Biochemist: The target is an FHA domain-containing protein from Cyanophyceae.

Target sequence: MSQPTQPDSVTQLQAHQPRLVHVRTGTVVQIPRHQNVLLMGKPNDHLPPDINVAVFPDADVVSRIHARLVVQDAQLAIEDMGSTNGTYVNGQRLRPGERCSLQVGDWIALGKEDKVTFLLQQE

Starting nanobody, numbered sequentially along the chain: EVQLVESGGGLVQPGGSLRLSCVGSGRTYRPRSTGWYRQAPGQEPEFLARILSDGDTGYADSVKGRFTISRDLAKSTVYLQMDYLKPEDTAVYYCNALIRGYRGSAWGQGTQVTVSS

Computed backbone of the complex, before any changes:
Amino acid sequence: MSQPTQPDSVTQLQAHQPRLVHVRTGTVVQIPRHQNVLLMGKPNDHLPPDINVAVFPDADVVSRIHARLVVQDAQLAIEDMGSTNGTYVNGQRLRPGERCSLQVGDWIALGKEDKVTFLLQQE
Amino acid sequence: EVQLVESGGGLVQPGGSLRLSCVGSGRTYRPRSTGWYRQAPGQEPEFLARILSDGDTGYADSVKGRFTISRDLAKSTVYLQMDYLKPEDTAVYYCNALIRGYRGSAWGQGTQVTVSS
Repeated sequence: MSQPTQPDSVTQLQAHQPRLVHVRTGTVVQIPRHQNVLLMGKPNDHLPPDINVAVFPDADVVSRIHARLVVQDAQLAIEDMGSTNGTYVNGQRLRPGERCSLQVGDWIALGKEDKVTFLLQQE
Repeated sequence: EVQLVESGGGLVQPGGSLRLSCVGSGRTYRPRSTGWYRQAPGQEPEFLARILSDGDTGYADSVKGRFTISRDLAKSTVYLQMDYLKPEDTAVYYCNALIRGYRGSAWGQGTQVTVSS
């Protein structure tokens, strides 16, 4: 199965392609190097998501405009976009407007804890 | 530190049953999610089942109806009951936990299940 997670994992995004792995299904979601902001959520008429989570089980807990990933200077962060059920990093719910820095090994849940959860990895 | 230890694997005939155990330990071991995965040689790991802290369960389609996840909170143990085993169920079985405040997931060392044809 997946490699052991280490607390001191390398966080240099430019040297290693970051990716999200959907924990339940193992589906890999690539994080494009050319975009500074990636919207996570479900399809809607006005602001289509960059990361469409409607394809995953239990996606009913996810808002159409749920969260965004911010990529800046080899750093990755996440913000909640006013979602109904919240955004969680390692089990801690983000406050409105909070930008939480991410490191390899962090897990991100959209909505309730483990229902729609991604593990941040490097290739 | 958090540790997970799997047990209950072994050799079984097709159609047989096994019950795997995943015992968690550590300072304040309180998983938000515990699940089971398996990996056969040369293959990608496969999700099987999970149980959340509130008792909600989920299963992969490939094992639904044959495998049952359950837990004993007093023993910090999560079980995988595997019935009607087939040769294609042969793999190393791993338990995995997501724990609040813990970066990444905790994995056990695995337990071998072999279903002879």

Structural biologist: All structures and binding changes here are computed predictions, not measurements.

Biochemist: Would you keep the binder's Ser105Leu mutation, in CDR3, or drop it?

Structural biologist: Keep it; predicted binding improves greatly. The starting nanobody has no reliable placement on the target, whereas Leu105 rests against the target's Leu119. A hydrophobic side chain may anchor the loop where a small, polar serine cannot. This becomes the parent sequence.

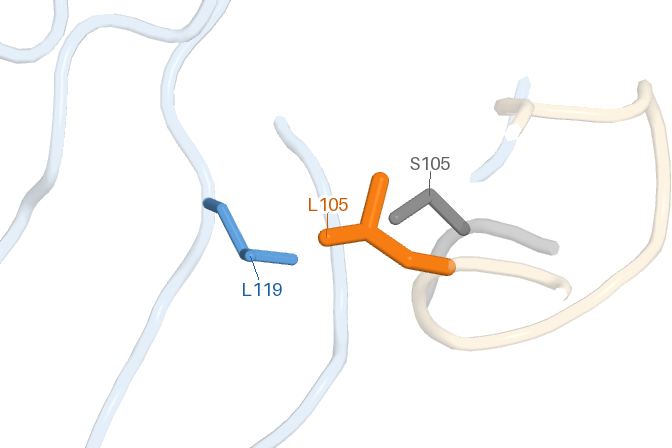
Ser105Leu beside the target's Leu119, with the old side chain gray, the new one orange and target residues blue. Throughout, dashed lines are the polar contacts of just the one model drawn; the description keeps to bonds found in a majority of the models.

Biochemist: Is Arg100Lys, also in CDR3, likely to hurt the interaction?

Structural biologist: No, it is predicted to help. Arginine touches the target's Gly91 and hydrogen-bonds to its backbone. Lysine keeps the contact and the positive charge but loses the bond, so the contacts don't explain the gain. Lys100 joins the parent sequence.

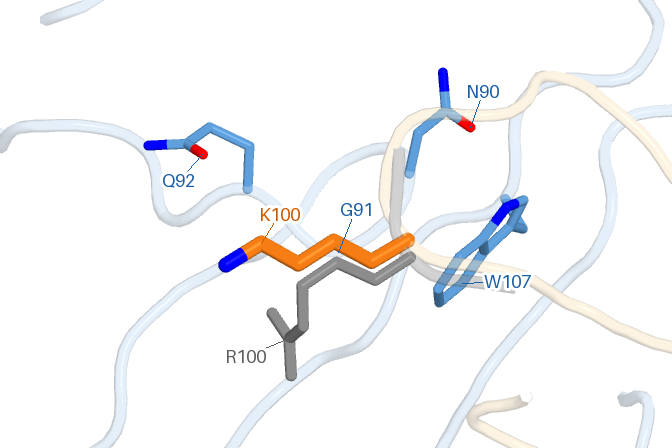
Arg100Lys with the target's Asn90, Gly91, Gln92 and Trp107.

Biochemist: Say we put Arg32Phe into CDR1. Gain, loss or no real change?

Structural biologist: A predicted loss, so Arg32 stays. Both side chains lie against the target's Trp107 and Asp114, and phenylalanine adds Glu113, but the salt bridge to Asp114 disappears. So does one between binder Asp56 and target Arg24. These losses may outweigh new Asp114 contacts from the binder's Leu52 and Ser53.

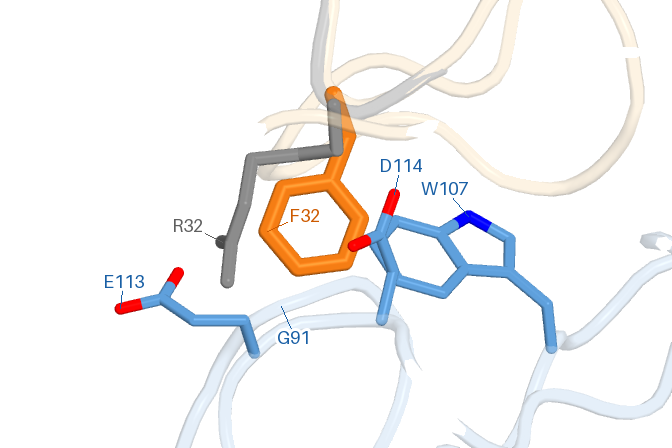
Arg32Phe with the target's Trp107, Glu113 and Asp114.

Biochemist: If I introduce Leu98Ile in CDR3, does binding go down?

Structural biologist: Yes, it drops in the prediction. Both isomers touch the target's Val23 and Trp107, so the contacts offer no clear cause. Branching nearer the backbone may fit this hydrophobic patch less well.

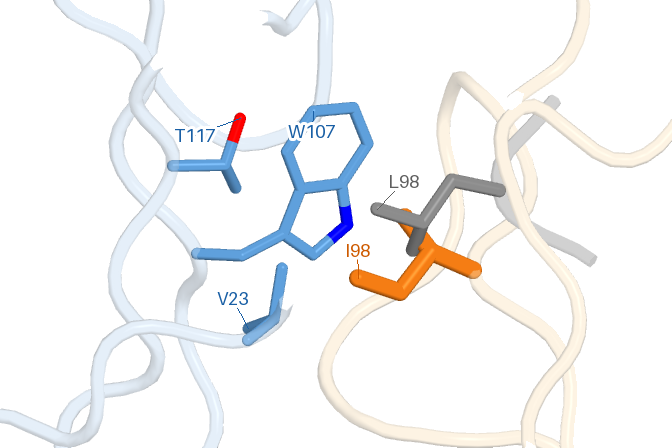
Leu98Ile with the target's Val23, Trp107 and Thr117.

Biochemist: Would you keep or drop Tyr102Arg in CDR3?

Structural biologist: Either way; predicted binding hardly shifts. Both residues hydrogen-bond to the target's Trp107 through their own backbone, which probably explains why such different side chains are tolerated. The parent sequence retains tyrosine.

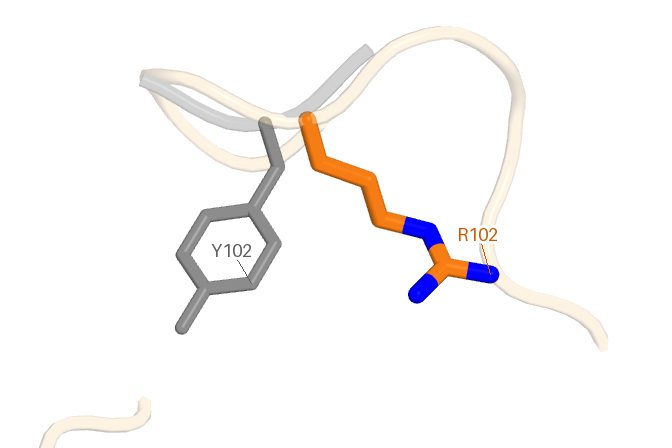
Tyr102Arg, with no target residue close enough to draw.

Biochemist: Are Ile99Val and Tyr102Leu together in CDR3 likely to hurt?

Structural biologist: Yes, they are expected to. Binder residue 99 only grazes the target's Trp107 either way, and residue 102 keeps its backbone bond to it. A like-charge approach between binder Asp54 and target Glu113 even disappears. The contacts don't account for the loss, and neither mutation can be blamed alone.

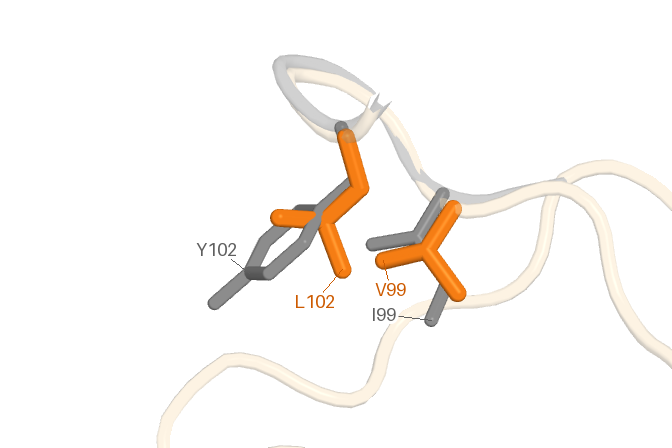
Ile99Val and Tyr102Leu, with no target residue near enough to show.

Biochemist: Say we combine Arg32Phe with Gly58Arg in CDR2. Gain, loss or no real change?

Structural biologist: A predicted gain. Phe32 gives up the salt bridge but spreads across the target's Trp107, Ala109, Lys112, Glu113 and Asp114. Where glycine only brushed the target's Arg24, Arg58 packs against it and forms a salt bridge with target Asp58, despite the nearby positive charges of Arg24 and Lys115.

The binder's Ser33 and Tyr37 also gain hydrogen bonds, while its Phe47 and Arg50 lose some packing. Since Arg32Phe alone was unfavorable, the pair may settle the interface differently. Both enter the parent sequence.

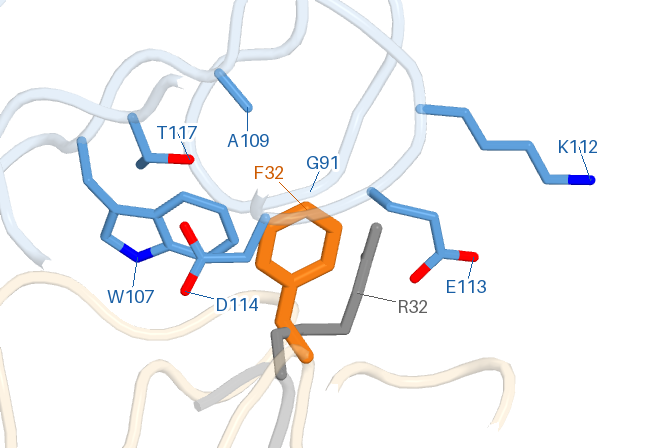
Arg32Phe with the target's Trp107, Ala109, Lys112, Glu113 and Asp114.

Biochemist: So if I introduce Arg50Met and Ser53Tyr in CDR2, does binding go down?

Structural biologist: Yes, modelled binding falls. Methionine touches the target's Arg24 but cannot replace arginine's salt bridge to Asp114. Tyrosine trades serine's hydrogen bonds to target Glu113 for packing on Trp107, Glu113 and Asp114, plus a backbone bond to Asp114. The lost polar contacts may matter more, though this step doesn't separate the mutations.

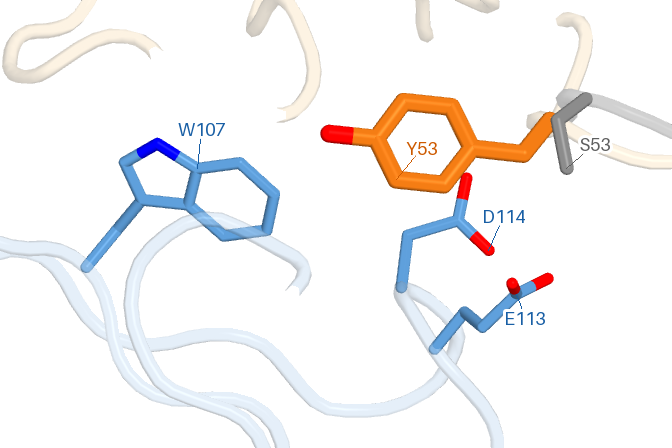
Ser53Tyr with the target's Trp107, Glu113 and Asp114.

Biochemist: Would you keep Leu105Phe in CDR3 or drop it?

Structural biologist: Drop it; predicted binding suffers badly. In this parent sequence Leu105 touches the target's Val23. Phenylalanine reaches Leu119 as well, but the binder's Tyr37 loses its hydrogen bonds to the backbone of target Val23 and Arg24. The larger ring may displace neighboring parts of the interface.

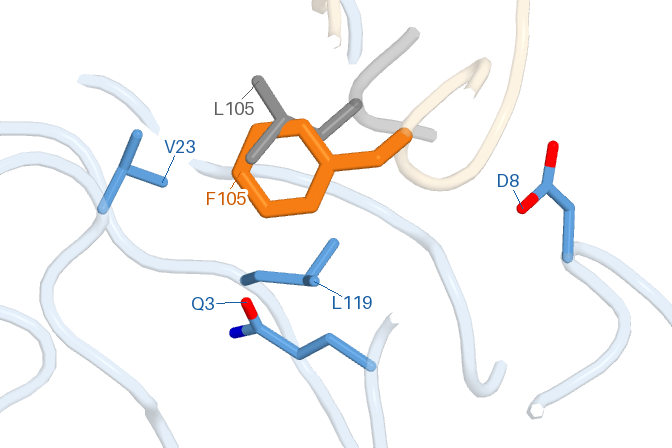
Leu105Phe with the target's Val23 and Leu119.

Biochemist: Is Phe32Arg in CDR1, with Arg50Ile in CDR2, likely to hurt?

Structural biologist: Yes, the predicted harm is large. Arg32 forms a salt bridge with the target's Asp114 and bonds to the Gly91 backbone, but gives up packing on Ala109, Lys112 and Glu113. Ile50 loses the Asp114 bridge and scarcely reaches target Arg24. Supplying that bridge from another position apparently doesn't make up for the combined losses.

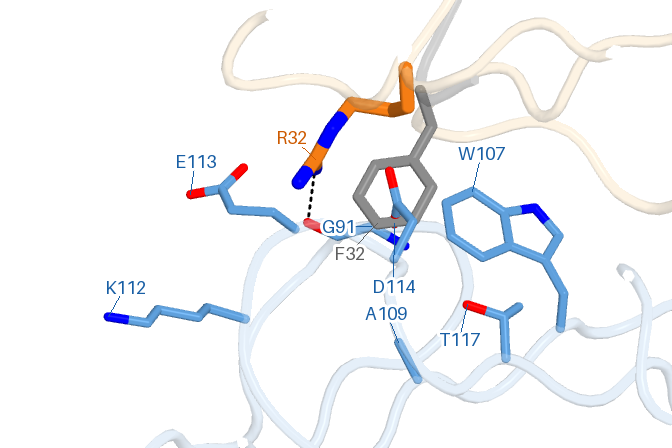
Phe32Arg with the target's Gly91, Trp107, Ala109 and Asp114.

Biochemist: Say we engineer Arg103Asn into CDR3. Gain, loss or no real change?

Structural biologist: A computed loss. Arginine lies along the target's Gln103, Val104, Gly105 and Asp106, with a hydrogen bond to the first and a salt bridge to the last. Asparagine hydrogen-bonds to Asp106 and the Val104 backbone but packs only on Gly105. It probably lacks the reach and charge that suit this stretch.

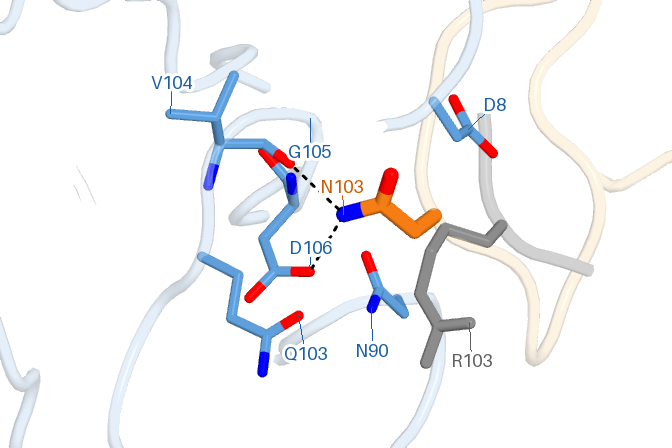
Arg103Asn with the target's Gln103, Val104, Gly105 and Asp106.

Biochemist: If I introduce Phe32Arg alone, does binding go down?

Structural biologist: Yes, predicted binding drops sharply. Arginine keeps the target's Trp107 and bonds to the Gly91 backbone, but loses the ring's other packing and makes no salt bridge. Phenylalanine was unfavorable with the binder's Gly58 yet is strongly preferred with Arg58, so its value depends on the surrounding sequence.

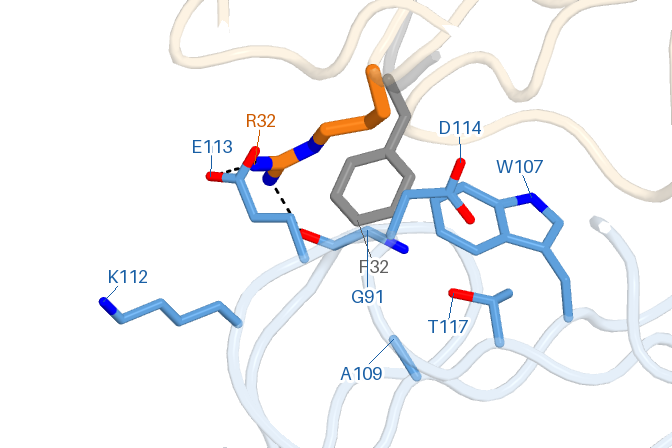
Phe32Arg with the target's Gly91, Trp107, Ala109, Lys112 and Asp114.

Biochemist: Would you keep or drop Ser53Thr in CDR2 paired with Leu98Ile in CDR3?

Structural biologist: Drop them; modelled binding is far weaker. Thr53 makes no stable contact, forfeiting serine's bonds to the target's Glu113. Ile98 keeps target Val23 and Trp107 but loses Thr117. Both add a branch near the backbone, which may disturb a close fit, though their shares of the loss are unclear.

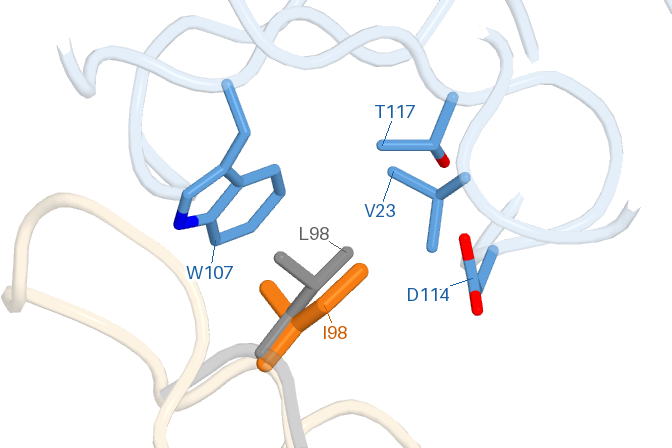
Leu98Ile with the target's Val23, Trp107, Asp114 and Thr117.

Biochemist: Is Arg50Leu in CDR2 likely to hurt the interaction?

Structural biologist: Yes, severely, by the prediction. Leucine touches the target's Arg24 but removes the salt bridge to Asp114, and the binder's Phe32 and Tyr37 lose some packing. This single mutation suggests that the charge pair matters, consistent with the steps containing methionine and isoleucine here.

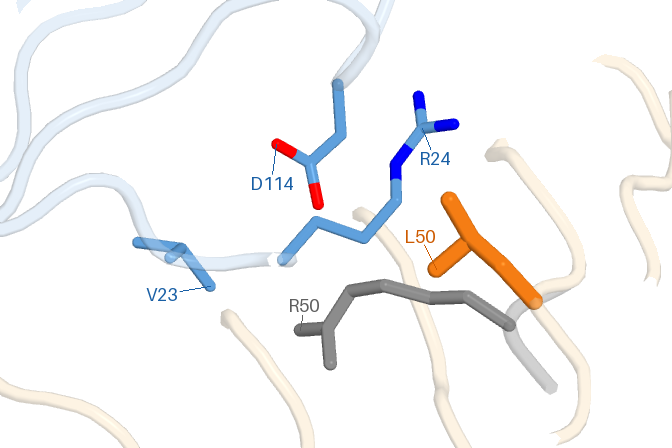
Arg50Leu with the target's Val23, Arg24 and Asp114.

Biochemist: Say we put Arg103Phe into CDR3. Gain, loss or no real change?

Structural biologist: A large predicted loss. The ring touches only the target's Gly105, with no bond to Gln103 or bridge to Asp106. Asparagine retained hydrogen bonds here and cost less, so polar contacts seem more valuable than bulk.

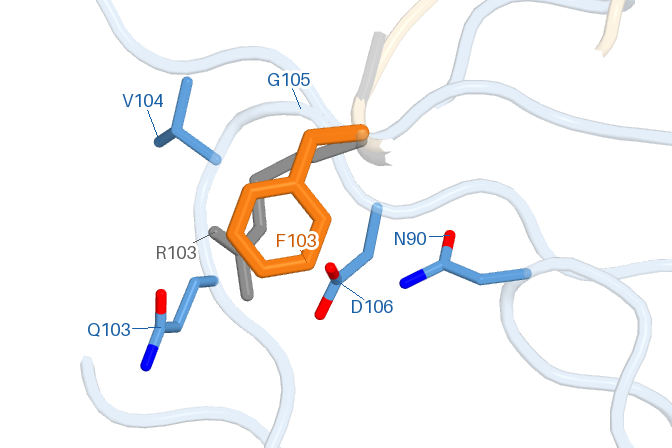
Arg103Phe with the target's Gln103, Val104, Gly105 and Asp106.

Biochemist: So if I introduce Ser53Val in CDR2, does binding go down?

Structural biologist: Yes, it is expected to drop. Valine has no hydroxyl and only skims the target's Glu113, losing both of serine's hydrogen bonds. The binder's Asp54 loses its backbone bond to Glu113 too. A small, polar residue probably lets this loop sit close.

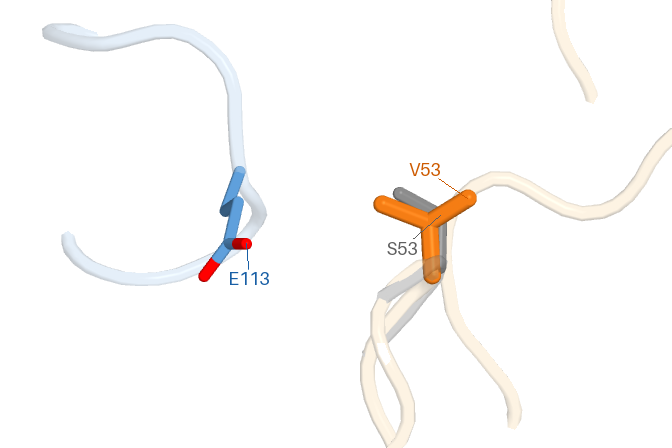
Ser53Val with the target's Glu113.

Biochemist: Would you keep Gly104Thr in CDR3 or drop it?

Structural biologist: Drop it; predicted binding suffers greatly. Glycine makes a backbone-to-backbone hydrogen bond with the target's Gly105. The threonine variant cannot be placed with confidence, so its contacts are unknown. A side chain may obstruct that close approach or change the loop's shape.

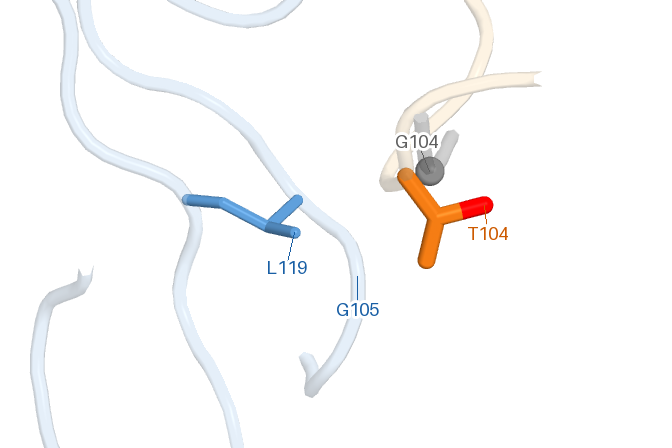
Gly104Thr laid onto the parent sequence's pose, with the target's Gly105 and Leu119.

Biochemist: Is Phe32Tyr in CDR1 likely to hurt?

Structural biologist: Yes, it is predicted to. Tyrosine adds hydrogen bonds to the backbone of the target's Glu113 and Asp114 but loses contact with Ala109 and Lys112. The binder's Ser53 also loses its backbone bond to Glu113. Accommodating the hydroxyl may pull the ring from its better seat.

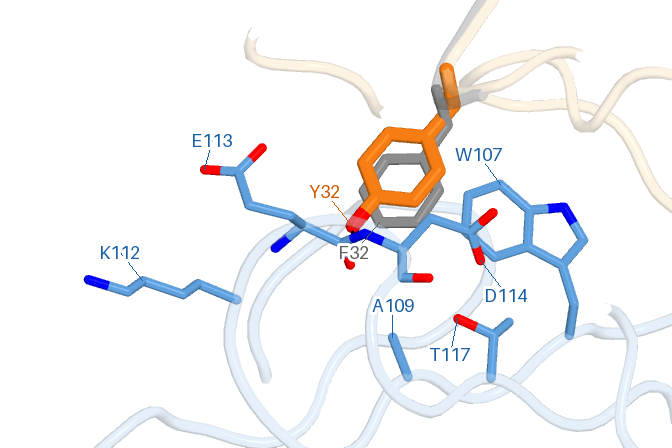
Phe32Tyr with the target's Trp107, Ala109, Lys112, Glu113 and Asp114.

Biochemist: Say we engineer Leu52Phe and Arg58His into CDR2. Gain, loss or no real change?

Structural biologist: A large computed loss. Phe52 keeps the target's Asp114 but exchanges Lys115 for Arg24. His58 still touches Arg24 but lacks the salt bridge to target Asp58. New bridges from the binder's Asp54 and Asp56 to target Lys115 apparently don't compensate, and either mutation could be responsible.

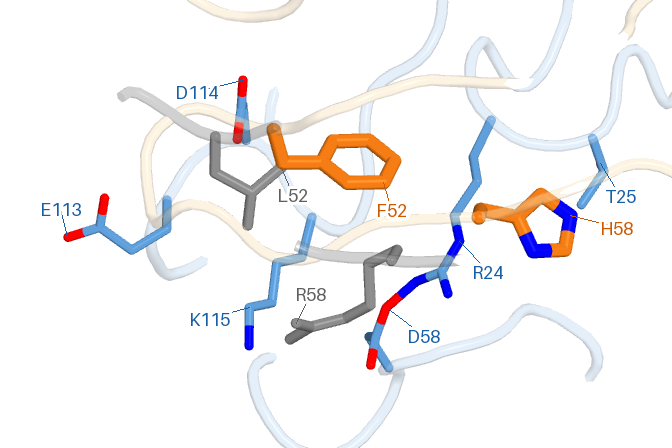
Leu52Phe and Arg58His with the target's Arg24, Asp58, Asp114 and Lys115.

Biochemist: Which design comes out best overall?

Structural biologist: The one carrying Arg32Phe, Gly58Arg, Arg100Lys and Ser105Leu. It has a confidently modelled interface and is predicted to bind far better than the start.

Its sequence is: EVQLVESGGGLVQPGGSLRLSCVGSGRTYRPFSTGWYRQAPGQEPEFLARILSDGDTRYADSVKGRFTISRDLAKSTVYLQMDYLKPEDTAVYYCNALIKGYRGLAWGQGTQVTVSS

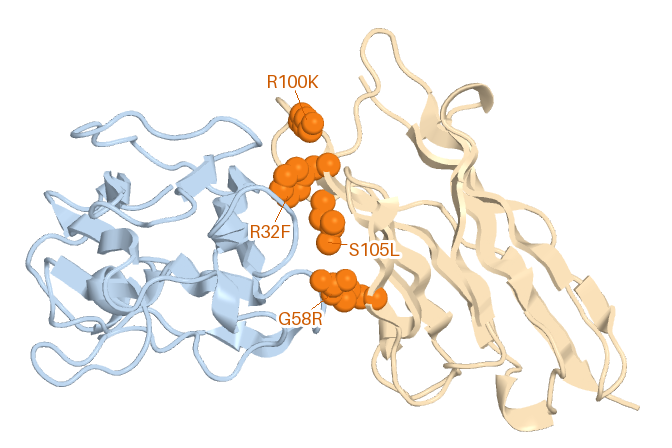
The whole final complex, with the target pale blue, the binder pale orange and side chains that differ from the start as orange spheres.

Biochemist: What does this target want from a binder?

Structural biologist: In CDR3, the predictions favor leucines at 98 and 105 against the hydrophobic surface around the target's Val23, and arginine at 103 to pair with target Asp106. The binder's Gly101, Tyr102 and Gly104 supply backbone hydrogen bonds. Lysine is preferred to arginine at 100, for no evident structural reason.

Around the target's acidic Glu113 and Asp114, they favor the binder's positively charged Arg50 and small, hydrogen-bonding Ser53, with further contacts from Ser33, Leu52 and Asp54. They favor Phe32 against target Trp107 and Ala109 when it is accompanied by Arg58, which reaches target Asp58. The binder's framework residues Tyr37 and Phe47 lie against target Arg24.

They argue against removing the charge at binder positions 50 or 103, branching near the backbone at 53, 98 or 104, enlarging Leu105 to phenylalanine, or adding a hydroxyl to Phe32. Extra contacts at one position often come with losses elsewhere, so each mutation is best judged across the whole interface.